Researcher: The target is a bacterial BrnT family toxin: MKFEYDSEKSVSNHNKHGINFHEAQSLWEDPEYIEIPAITSDEPQFLVIGKINGKHWSGVITYRGECIRIISVRRSRKEEIDLYES

The starting binder is an antibody Fv: VH: QVQLQQSGPRLVRPSQTLSLTCAISGDSITNPFFDWSWIRQSPSRGLEWLGRTFFFRPWLNDYAVSVKSRITVNPDTSRNQFTLQLNSVTPEDTALYYCARGGFGFSKGRGGFAYWGQGTLVTVSS VL: QSALTQPASVSGSPGQSITISCTGTSSDFDDRYRFSWYQQHPDKAPKVLLYKTSKRPSGVSSRFSGSKSGNTASLTISGLQAEDQADYHCSSLGPRNKFVFGGGTKLTVL

This is the structural model for those sequences.
Amino acid sequence: MKFEYDSEKSVSNHNKHGINFHEAQSLWEDPEYIEIPAITSDEPQFLVIGKINGKHWSGVITYRGECIRIISVRRSRKEEIDLYES
Amino acid sequence: QVQLQQSGPRLVRPSQTLSLTCAISGDSITNPFFDWSWIRQSPSRGLEWLGRTFFFRPWLNDYAVSVKSRITVNPDTSRNQFTLQLNSVTPEDTALYYCARGGFGFSKGRGGFAYWGQGTLVTVSS
Amino acid sequence: QSALTQPASVSGSPGQSITISCTGTSSDFDDRYRFSWYQQHPDKAPKVLLYKTSKRPSGVSSRFSGSKSGNTASLTISGLQAEDQADYHCSSLGPRNKFVFGGGTKLTVL
Repeated sequence: MKFEYDSEKSVSNHNKHGINFHEAQSLWEDPEYIEIPAITSDEPQFLVIGKINGKHWSGVITYRGECIRIISVRRSRKEEIDLYES
Repeated sequence: QVQLQQSGPRLVRPSQTLSLTCAISGDSITNPFFDWSWIRQSPSRGLEWLGRTFFFRPWLNDYAVSVKSRITVNPDTSRNQFTLQLNSVTPEDTALYYCARGGFGFSKGRGGFAYWGQGTLVTVSS
Repeated sequence: QSALTQPASVSGSPGQSITISCTGTSSDFDDRYRFSWYQQHPDKAPKVLLYKTSKRPSGVSSRFSGSKSGNTASLTISGLQAEDQADYHCSSLGPRNKFVFGGGTKLTVL
């Protein structure tokens, strides 16, 4: 898998949510990760739900060809955890 | 016991909209562990997944690239059913159409269609 | 079509075992992908035989088993019976949550 992201957004995400976008790439190492479509008006976005070191994280992404662009990452909400564990 | 019952017209003229309904019994369309799909089958293309709707606060839709400009799948919670609308049909849309429930109980990765409607053969011709 | 390739046909004799393959043809299919298998008799809706690659739903005979190696899933039917003569379809949830079906395999029981 190939990833891209805005480096300043990655630093801001780490300060706000405790994870940068390099670390967040570990979501795709979880063999049980889920990807669901998100409501968008323009560029298609997806929510990826997975575990990193025993904790649930949710990432917003888009695709640029075969490259995954990471937009934001945060701790998973209750309903996202419930779906993942369902 | 979950059952899916299809209804809708079997003949549609080119350029018109194909509309089908799938009524659900034995489960709720808002059950967050499942999604609700339309799948069609033709001799030339075999089984072809068209799209789905599912409830994940809010309702979400996911459509096959080949039809995404023409398709709408709508849930109806009051009737516990969902519909397929496929616009601007051509004879290439002639197929046996199925509705199906996706997601196998507590399945991660959302595989498997355990429950299927009875099928509706839709012919698109003048 | 298809990012999933199946043989067009396979055949076997009663009592034998046969295996039907389903191979992902792009780099998007890897060790993490899960497969399902469907049996379809003429004029009937498909019936799920296996999900999550190897799990049988309640009511499906243990003669049907599944496995996976890399991007290739396999359906094995042991103790082949006349009623196993049908079409067999594989499916996977592909990238971006797009379901994909294989082209199907016609099994003939001789």

Where do they meet?

Modeller: With each chain numbered sequentially, the heavy chain covers target strand residues Ile36 and Pro37, loop residue Ile39, and a mostly helical stretch from Glu79 to Ser86. The light chain reaches target Pro31, Glu35 and Tyr63, among others. All structures and binding effects here are computed estimates that would need experimental confirmation.

Researcher: Does heavy K108T + light R32E improve binding?

Modeller: No, a predicted regression. Heavy Lys108 lies against target Tyr84, while light Arg32 contacts target Met1 and Pro31 and hydrogen-bonds to the Trp28 backbone. The variant cannot be placed reliably, and either substitution could be responsible.

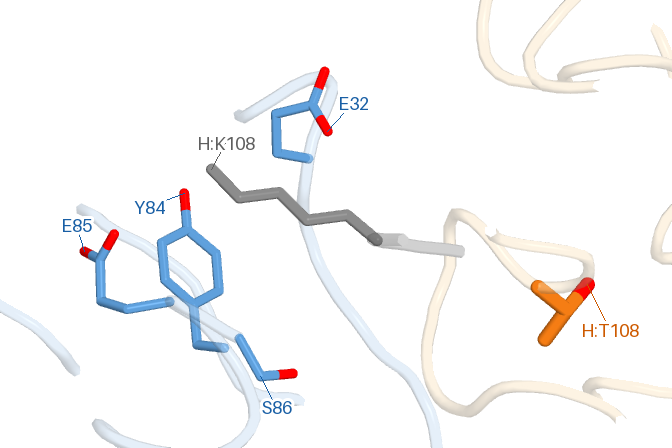
Heavy K108T overlaid on the earlier pose, with the old side chain gray, the new orange, and target Glu32, Tyr84, Glu85 and Ser86 blue. Here and below, any dashes link polar atoms that lie close in one sampled model; only those that persist from model to model count as bonds in the text.

Researcher: Does heavy N61K improve affinity?

Modeller: No, predicted affinity drops. Heavy Asn61 only grazes target Pro37 and the variant's pose is uncertain, so contacts don't explain this.

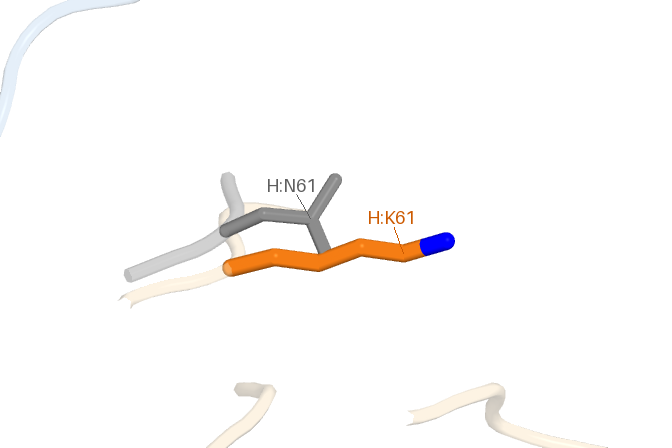
Heavy N61K, with no target residue close enough to draw.

Researcher: Is heavy L60F a gain or a loss?

Modeller: A predicted loss. Heavy Leu60 rests on target Ile39, and with phenylalanine no dependable pose emerges. A rigid ring may fit that aliphatic contact poorly.

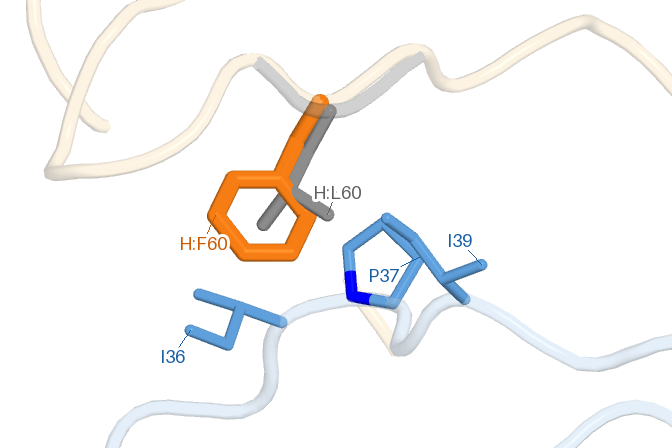
Heavy L60F overlaid on the earlier pose, beside target Ile36, Pro37 and Ile39.

Researcher: Is light R34E + R96H an improvement?

Modeller: No, a computed regression, with uncertain placement. Light Arg34 brushes target Glu32; light Arg96 contacts target Tyr63 and hydrogen-bonds with Glu35 and Gly65. Removing positive charge near these glutamates may hurt.

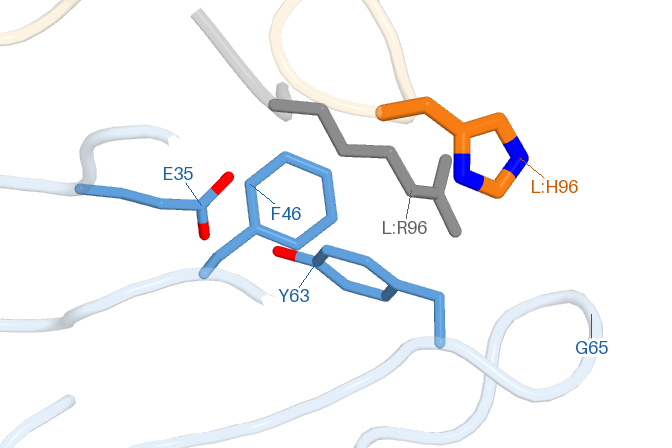
Light R96H with target Glu35, Phe46, Tyr63 and Gly65.

Researcher: Does heavy F106A + K108F raise affinity?

Modeller: No, modelled affinity is steady. Heavy Phe106 has no lasting contact, whereas Ala106 meets target Tyr33 through packing and a backbone hydrogen bond. Heavy Phe104 and Arg110 also gain contacts, but position 108 loses target Tyr84, perhaps offsetting them.

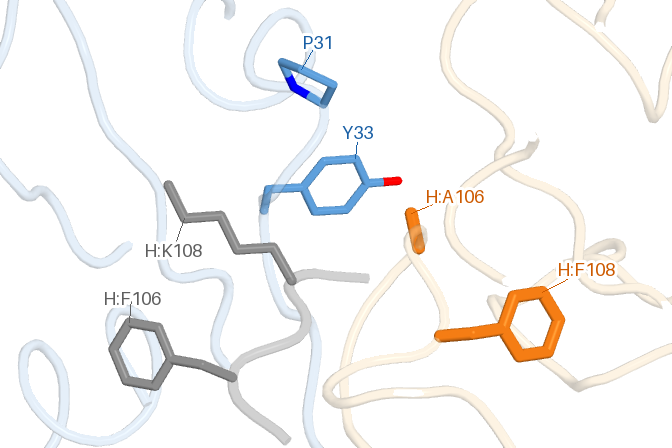
Heavy F106A + K108F near target Pro31 and Tyr33, with the old binder overlaid on the new pose.

Researcher: Is heavy F56H a gain or a loss?

Modeller: A large predicted loss, without a reliable pose. Heavy Phe56 spans target strand residue Ile36 and helix residues Glu79, Glu80 and Leu83. Histidine is probably too small and polar for that patch.

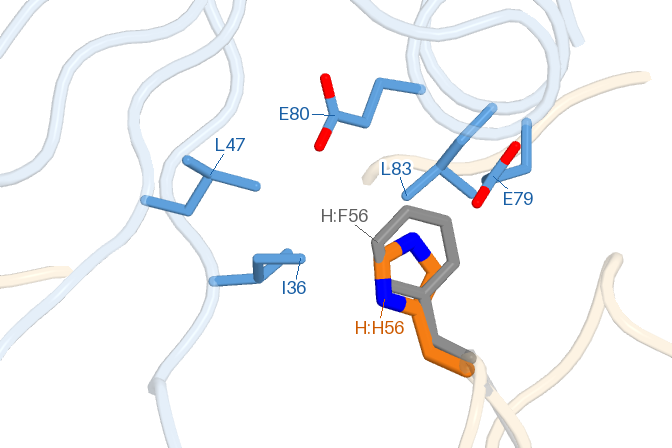
Heavy F56H overlaid on the earlier pose, among target Ile36, Leu47, Glu79, Glu80 and Leu83.

Researcher: Does heavy F106A + K108N improve binding?

Modeller: Yes, a predicted improvement, and it becomes the running best. Heavy Ala106 forms a backbone hydrogen bond with target Ser86, which Asn108 grazes in place of lysine's Tyr84 contact. Heavy Phe33 gains target Asp82 and Leu83, and heavy Arg110 gains target Ile34. Alongside Ala106, asparagine thus outranks phenylalanine at 108.

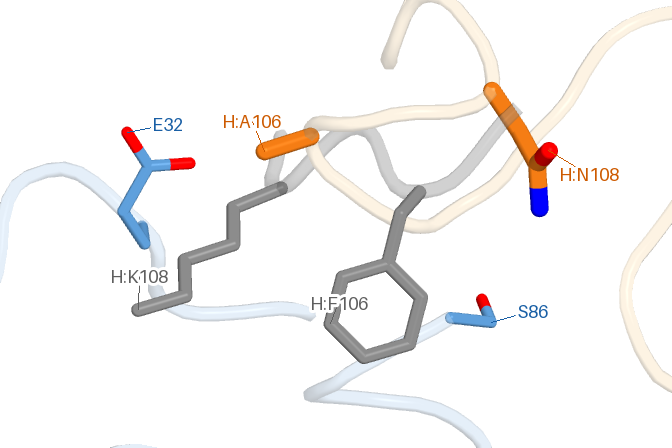
Heavy F106A + K108N near target Glu32 and Ser86, with the old binder overlaid on the new pose.

Researcher: Does heavy G105Y improve affinity from there?

Modeller: No, predicted affinity drops sharply, and the pose is unresolved. The heavy Gly105 backbone hydrogen-bonds to target Ser86, so a bulky ring may crowd or distort this part of CDR-H3.

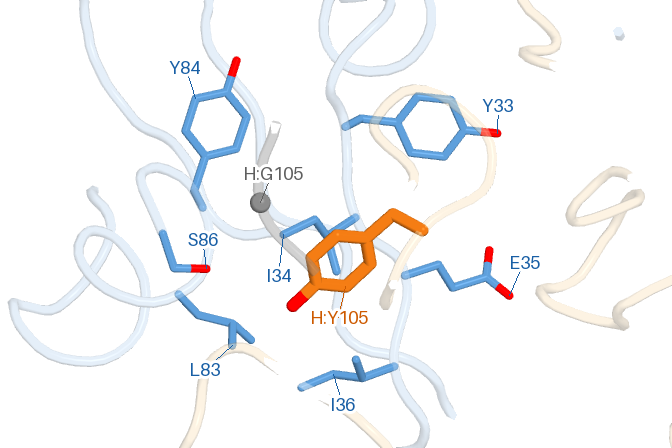
Heavy G105Y overlaid on the earlier pose, near target Ile34, Ile36, Leu83 and Ser86.

Researcher: Is heavy F33Q + F56N a gain or a loss?

Modeller: A large computed loss, with no trustworthy placement. Both rings touch target Leu83, and heavy Phe33 also covers target Asp82 and Ser86. Polar amides probably cannot replace that hydrophobic packing.

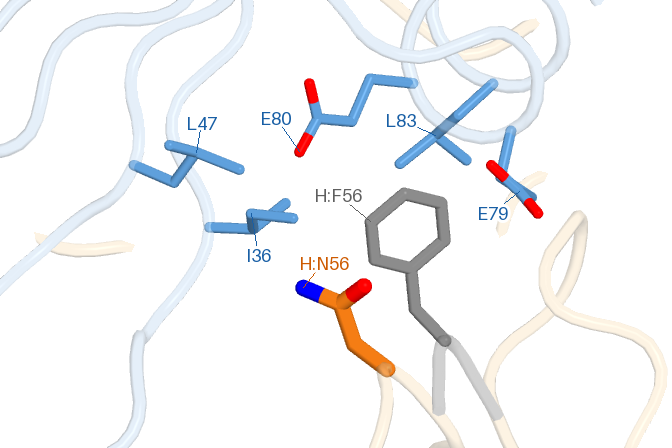
Heavy F56N among target Ile36, Leu47, Glu79, Glu80 and Leu83.

Researcher: Is heavy P58G + N61D an improvement?

Modeller: Yes, a modelled improvement, and both carry forward. Heavy Gly58 gives up proline's contact with target Ile39, while heavy Asp61 still only grazes target Pro37. Heavy Arg57 gains a salt bridge to target Glu80, despite nearing the positive Arg74, and heavy Arg110 loses a hydrogen bond to target Tyr84. Glycine may let CDR-H2 reposition, though neither substitution is isolated.

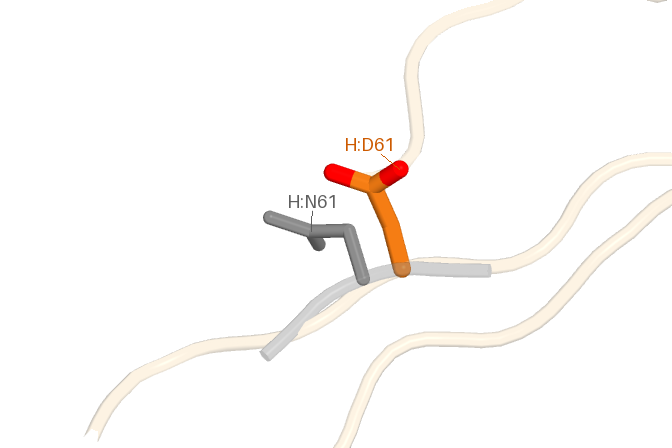
Heavy N61D, with no target residue close enough to draw.

Researcher: Does heavy F33K + D61W raise affinity?

Modeller: No, computed affinity drops. Heavy Lys33 keeps target Ser86 but loses Asp82 and Leu83, while heavy Trp61 stays peripheral. Lost ring packing is the likelier cause.

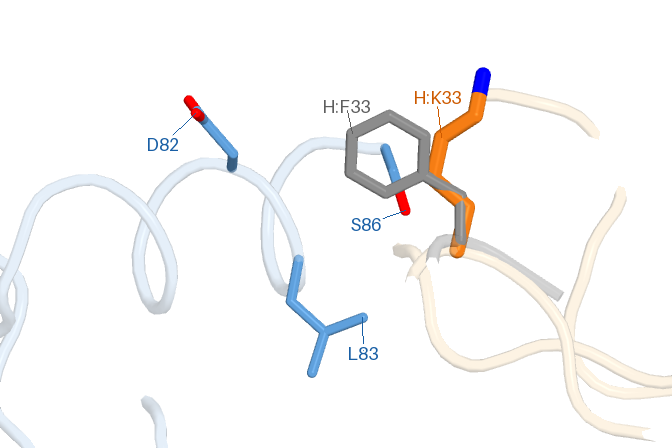
Heavy F33K with target Asp82, Leu83 and Ser86.

Researcher: Is heavy F104P a gain or a loss?

Modeller: A large predicted loss. Heavy Phe104 sits against target Ile34, Ile36 and Leu83; proline merely skims Ile34. Heavy Gly105, Ser107 and Asn108 also lose contacts with target Ser86, suggesting the loop changes shape.

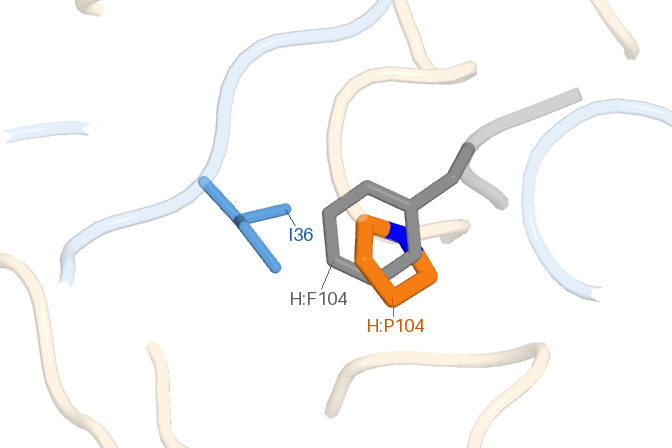
Heavy F104P near target Ile36, with the old binder overlaid on the new pose.

Researcher: Does light R34K improve binding?

Modeller: No, predicted binding is neither better nor worse, so arginine stays. Light Arg34 touches target Pro31 and hydrogen-bonds to its backbone; lysine only brushes Pro31 and Glu32. That bond apparently adds little.

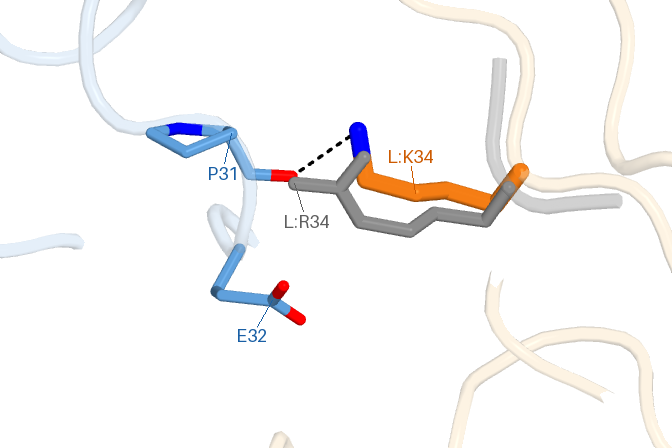
Light R34K with target Pro31 and Glu32.

Researcher: Does heavy F104Y + S107E improve affinity?

Modeller: No, expected affinity drops. Heavy Tyr104 keeps target Ile34 and Leu83 but loses Ile36, and heavy positions 107 and 108 release target Ser86. Either a hydroxyl in the hydrophobic patch or added charge in the loop could be responsible.

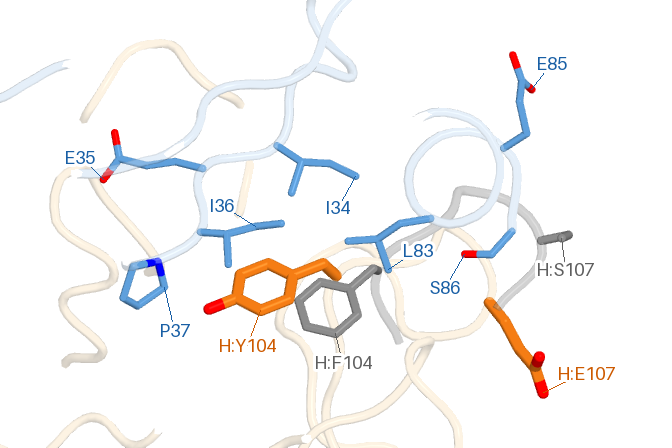
Heavy F104Y + S107E near target Ile34, Ile36, Leu83, Glu85 and Ser86.

Researcher: Is heavy D61H a gain or a loss?

Modeller: Seemingly neither; a predicted wash. Both side chains scarcely reach target Pro37. Heavy Asp62 gains packing there, while heavy Arg110 loses its salt bridge to target Glu32.

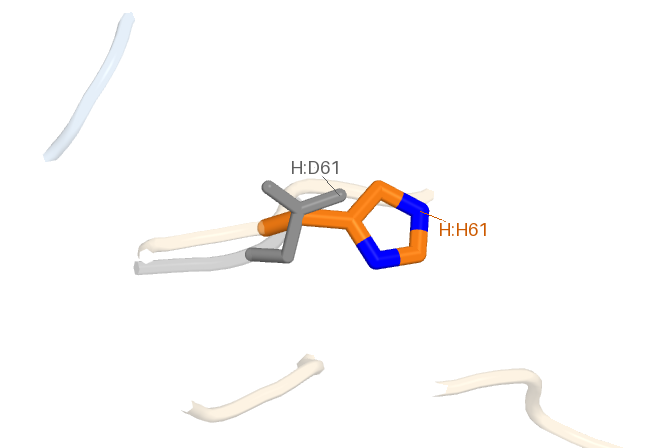
Heavy D61H, with no target residue close enough to draw.

Researcher: Is heavy R110N + light Y33N an improvement?

Modeller: Yes, a predicted improvement and the new running best. Heavy Asn110 surrenders arginine's salt bridge to target Glu32 and hydrogen bonds to the Glu32 and Tyr33 backbones. Light position 33 has no stable contact either way. However, light Lys52 now meets target Glu32, and the light Arg96 and Asn97 backbones bond to target Glu35, so the light chain may seat better.

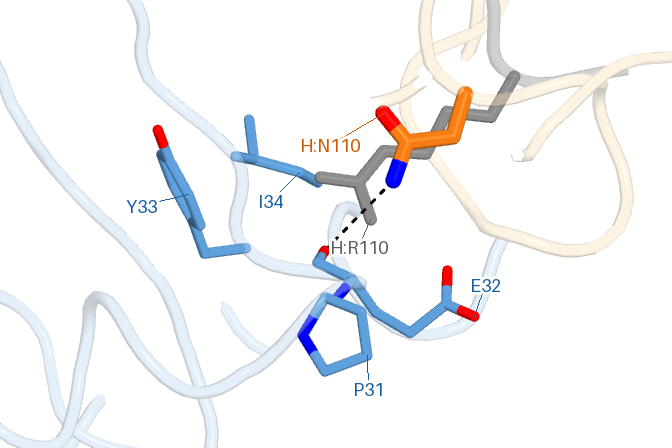
Heavy R110N with target Pro31, Glu32, Tyr33 and Ile34.

Researcher: Does heavy L60W + A106Y raise affinity?

Modeller: No, modelled affinity drops sharply, with no convincing pose. Heavy Leu60 contacts target Ile39, and the heavy Ala106 backbone bonds to target Ser86. Extra bulk may disturb either site, consistent with heavy L60F.

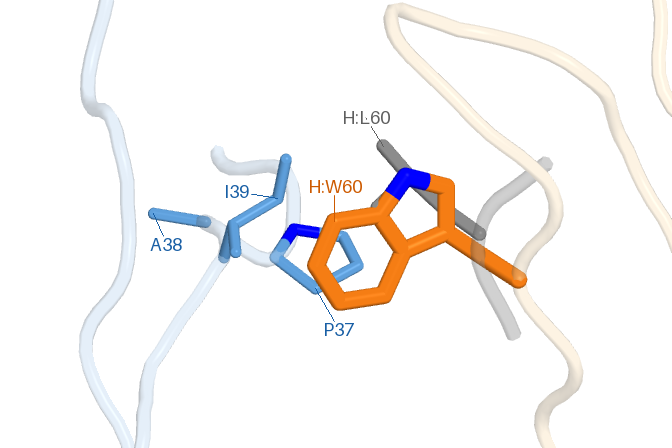
Heavy L60W with target Pro37, Ala38 and Ile39.

Researcher: On this running best, is light R34K a gain or a loss?

Modeller: A predicted gain, and it is kept. Arginine and lysine both hydrogen-bond to the target Tyr33 backbone here. Light Arg96 gains a salt bridge to target Glu66, perhaps outweighing light Asn97's lost contacts with target Glu35. The same substitution is neutral without heavy R110N + light Y33N, so its value appears to depend on its surroundings.

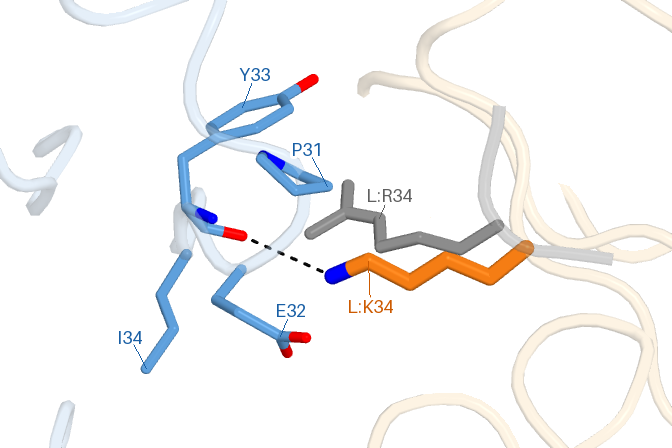
Light R34K with target Pro31, Glu32, Tyr33 and Ile34.

Researcher: Which design is best overall?

Modeller: The one carrying heavy P58G + N61D + F106A + K108N + R110N and light Y33N + R34K, predicted to bind far better than the start: VH: QVQLQQSGPRLVRPSQTLSLTCAISGDSITNPFFDWSWIRQSPSRGLEWLGRTFFFRGWLDDYAVSVKSRITVNPDTSRNQFTLQLNSVTPEDTALYYCARGGFGASNGNGGFAYWGQGTLVTVSS VL: QSALTQPASVSGSPGQSITISCTGTSSDFDDRNKFSWYQQHPDKAPKVLLYKTSKRPSGVSSRFSGSKSGNTASLTISGLQAEDQADYHCSSLGPRNKFVFGGGTKLTVL

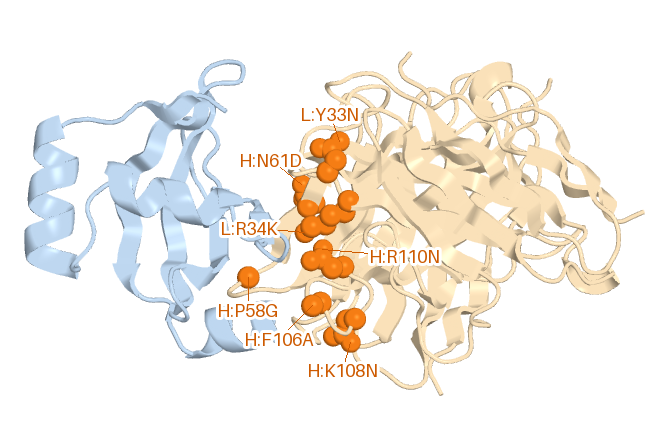
The whole final complex, with the target pale blue, the binder pale orange and side chains that differ from the start as orange spheres.

Researcher: What does this target want from a binder?

Modeller: The predictions favor phenylalanines at heavy 33, 56 and 104, together covering the hydrophobic surface of target Ile34, Ile36 and Leu83, and leucine at heavy 60 against target Pro37 and Ile39. They favor small residues at heavy 105 to 107, whose backbones hydrogen-bond to target Ser86, with asparagine at heavy 108.

Around that core, the favored design pairs positive side chains with target glutamates: heavy Arg57 with Glu79 and Glu80, light Lys52 with Glu32, and light Arg96 with Glu66. Lysine is preferred at light 34 in this setting. Not every salt bridge needs keeping, as heavy Arg110 suggests.

The predictions argue against polar replacements for the core rings, proline at heavy 104, aromatic bulk at heavy 60 or 105, and lysine at heavy 61. Glutamate at light 32 or 34 also looks unfavorable, though that evidence comes only from paired substitutions.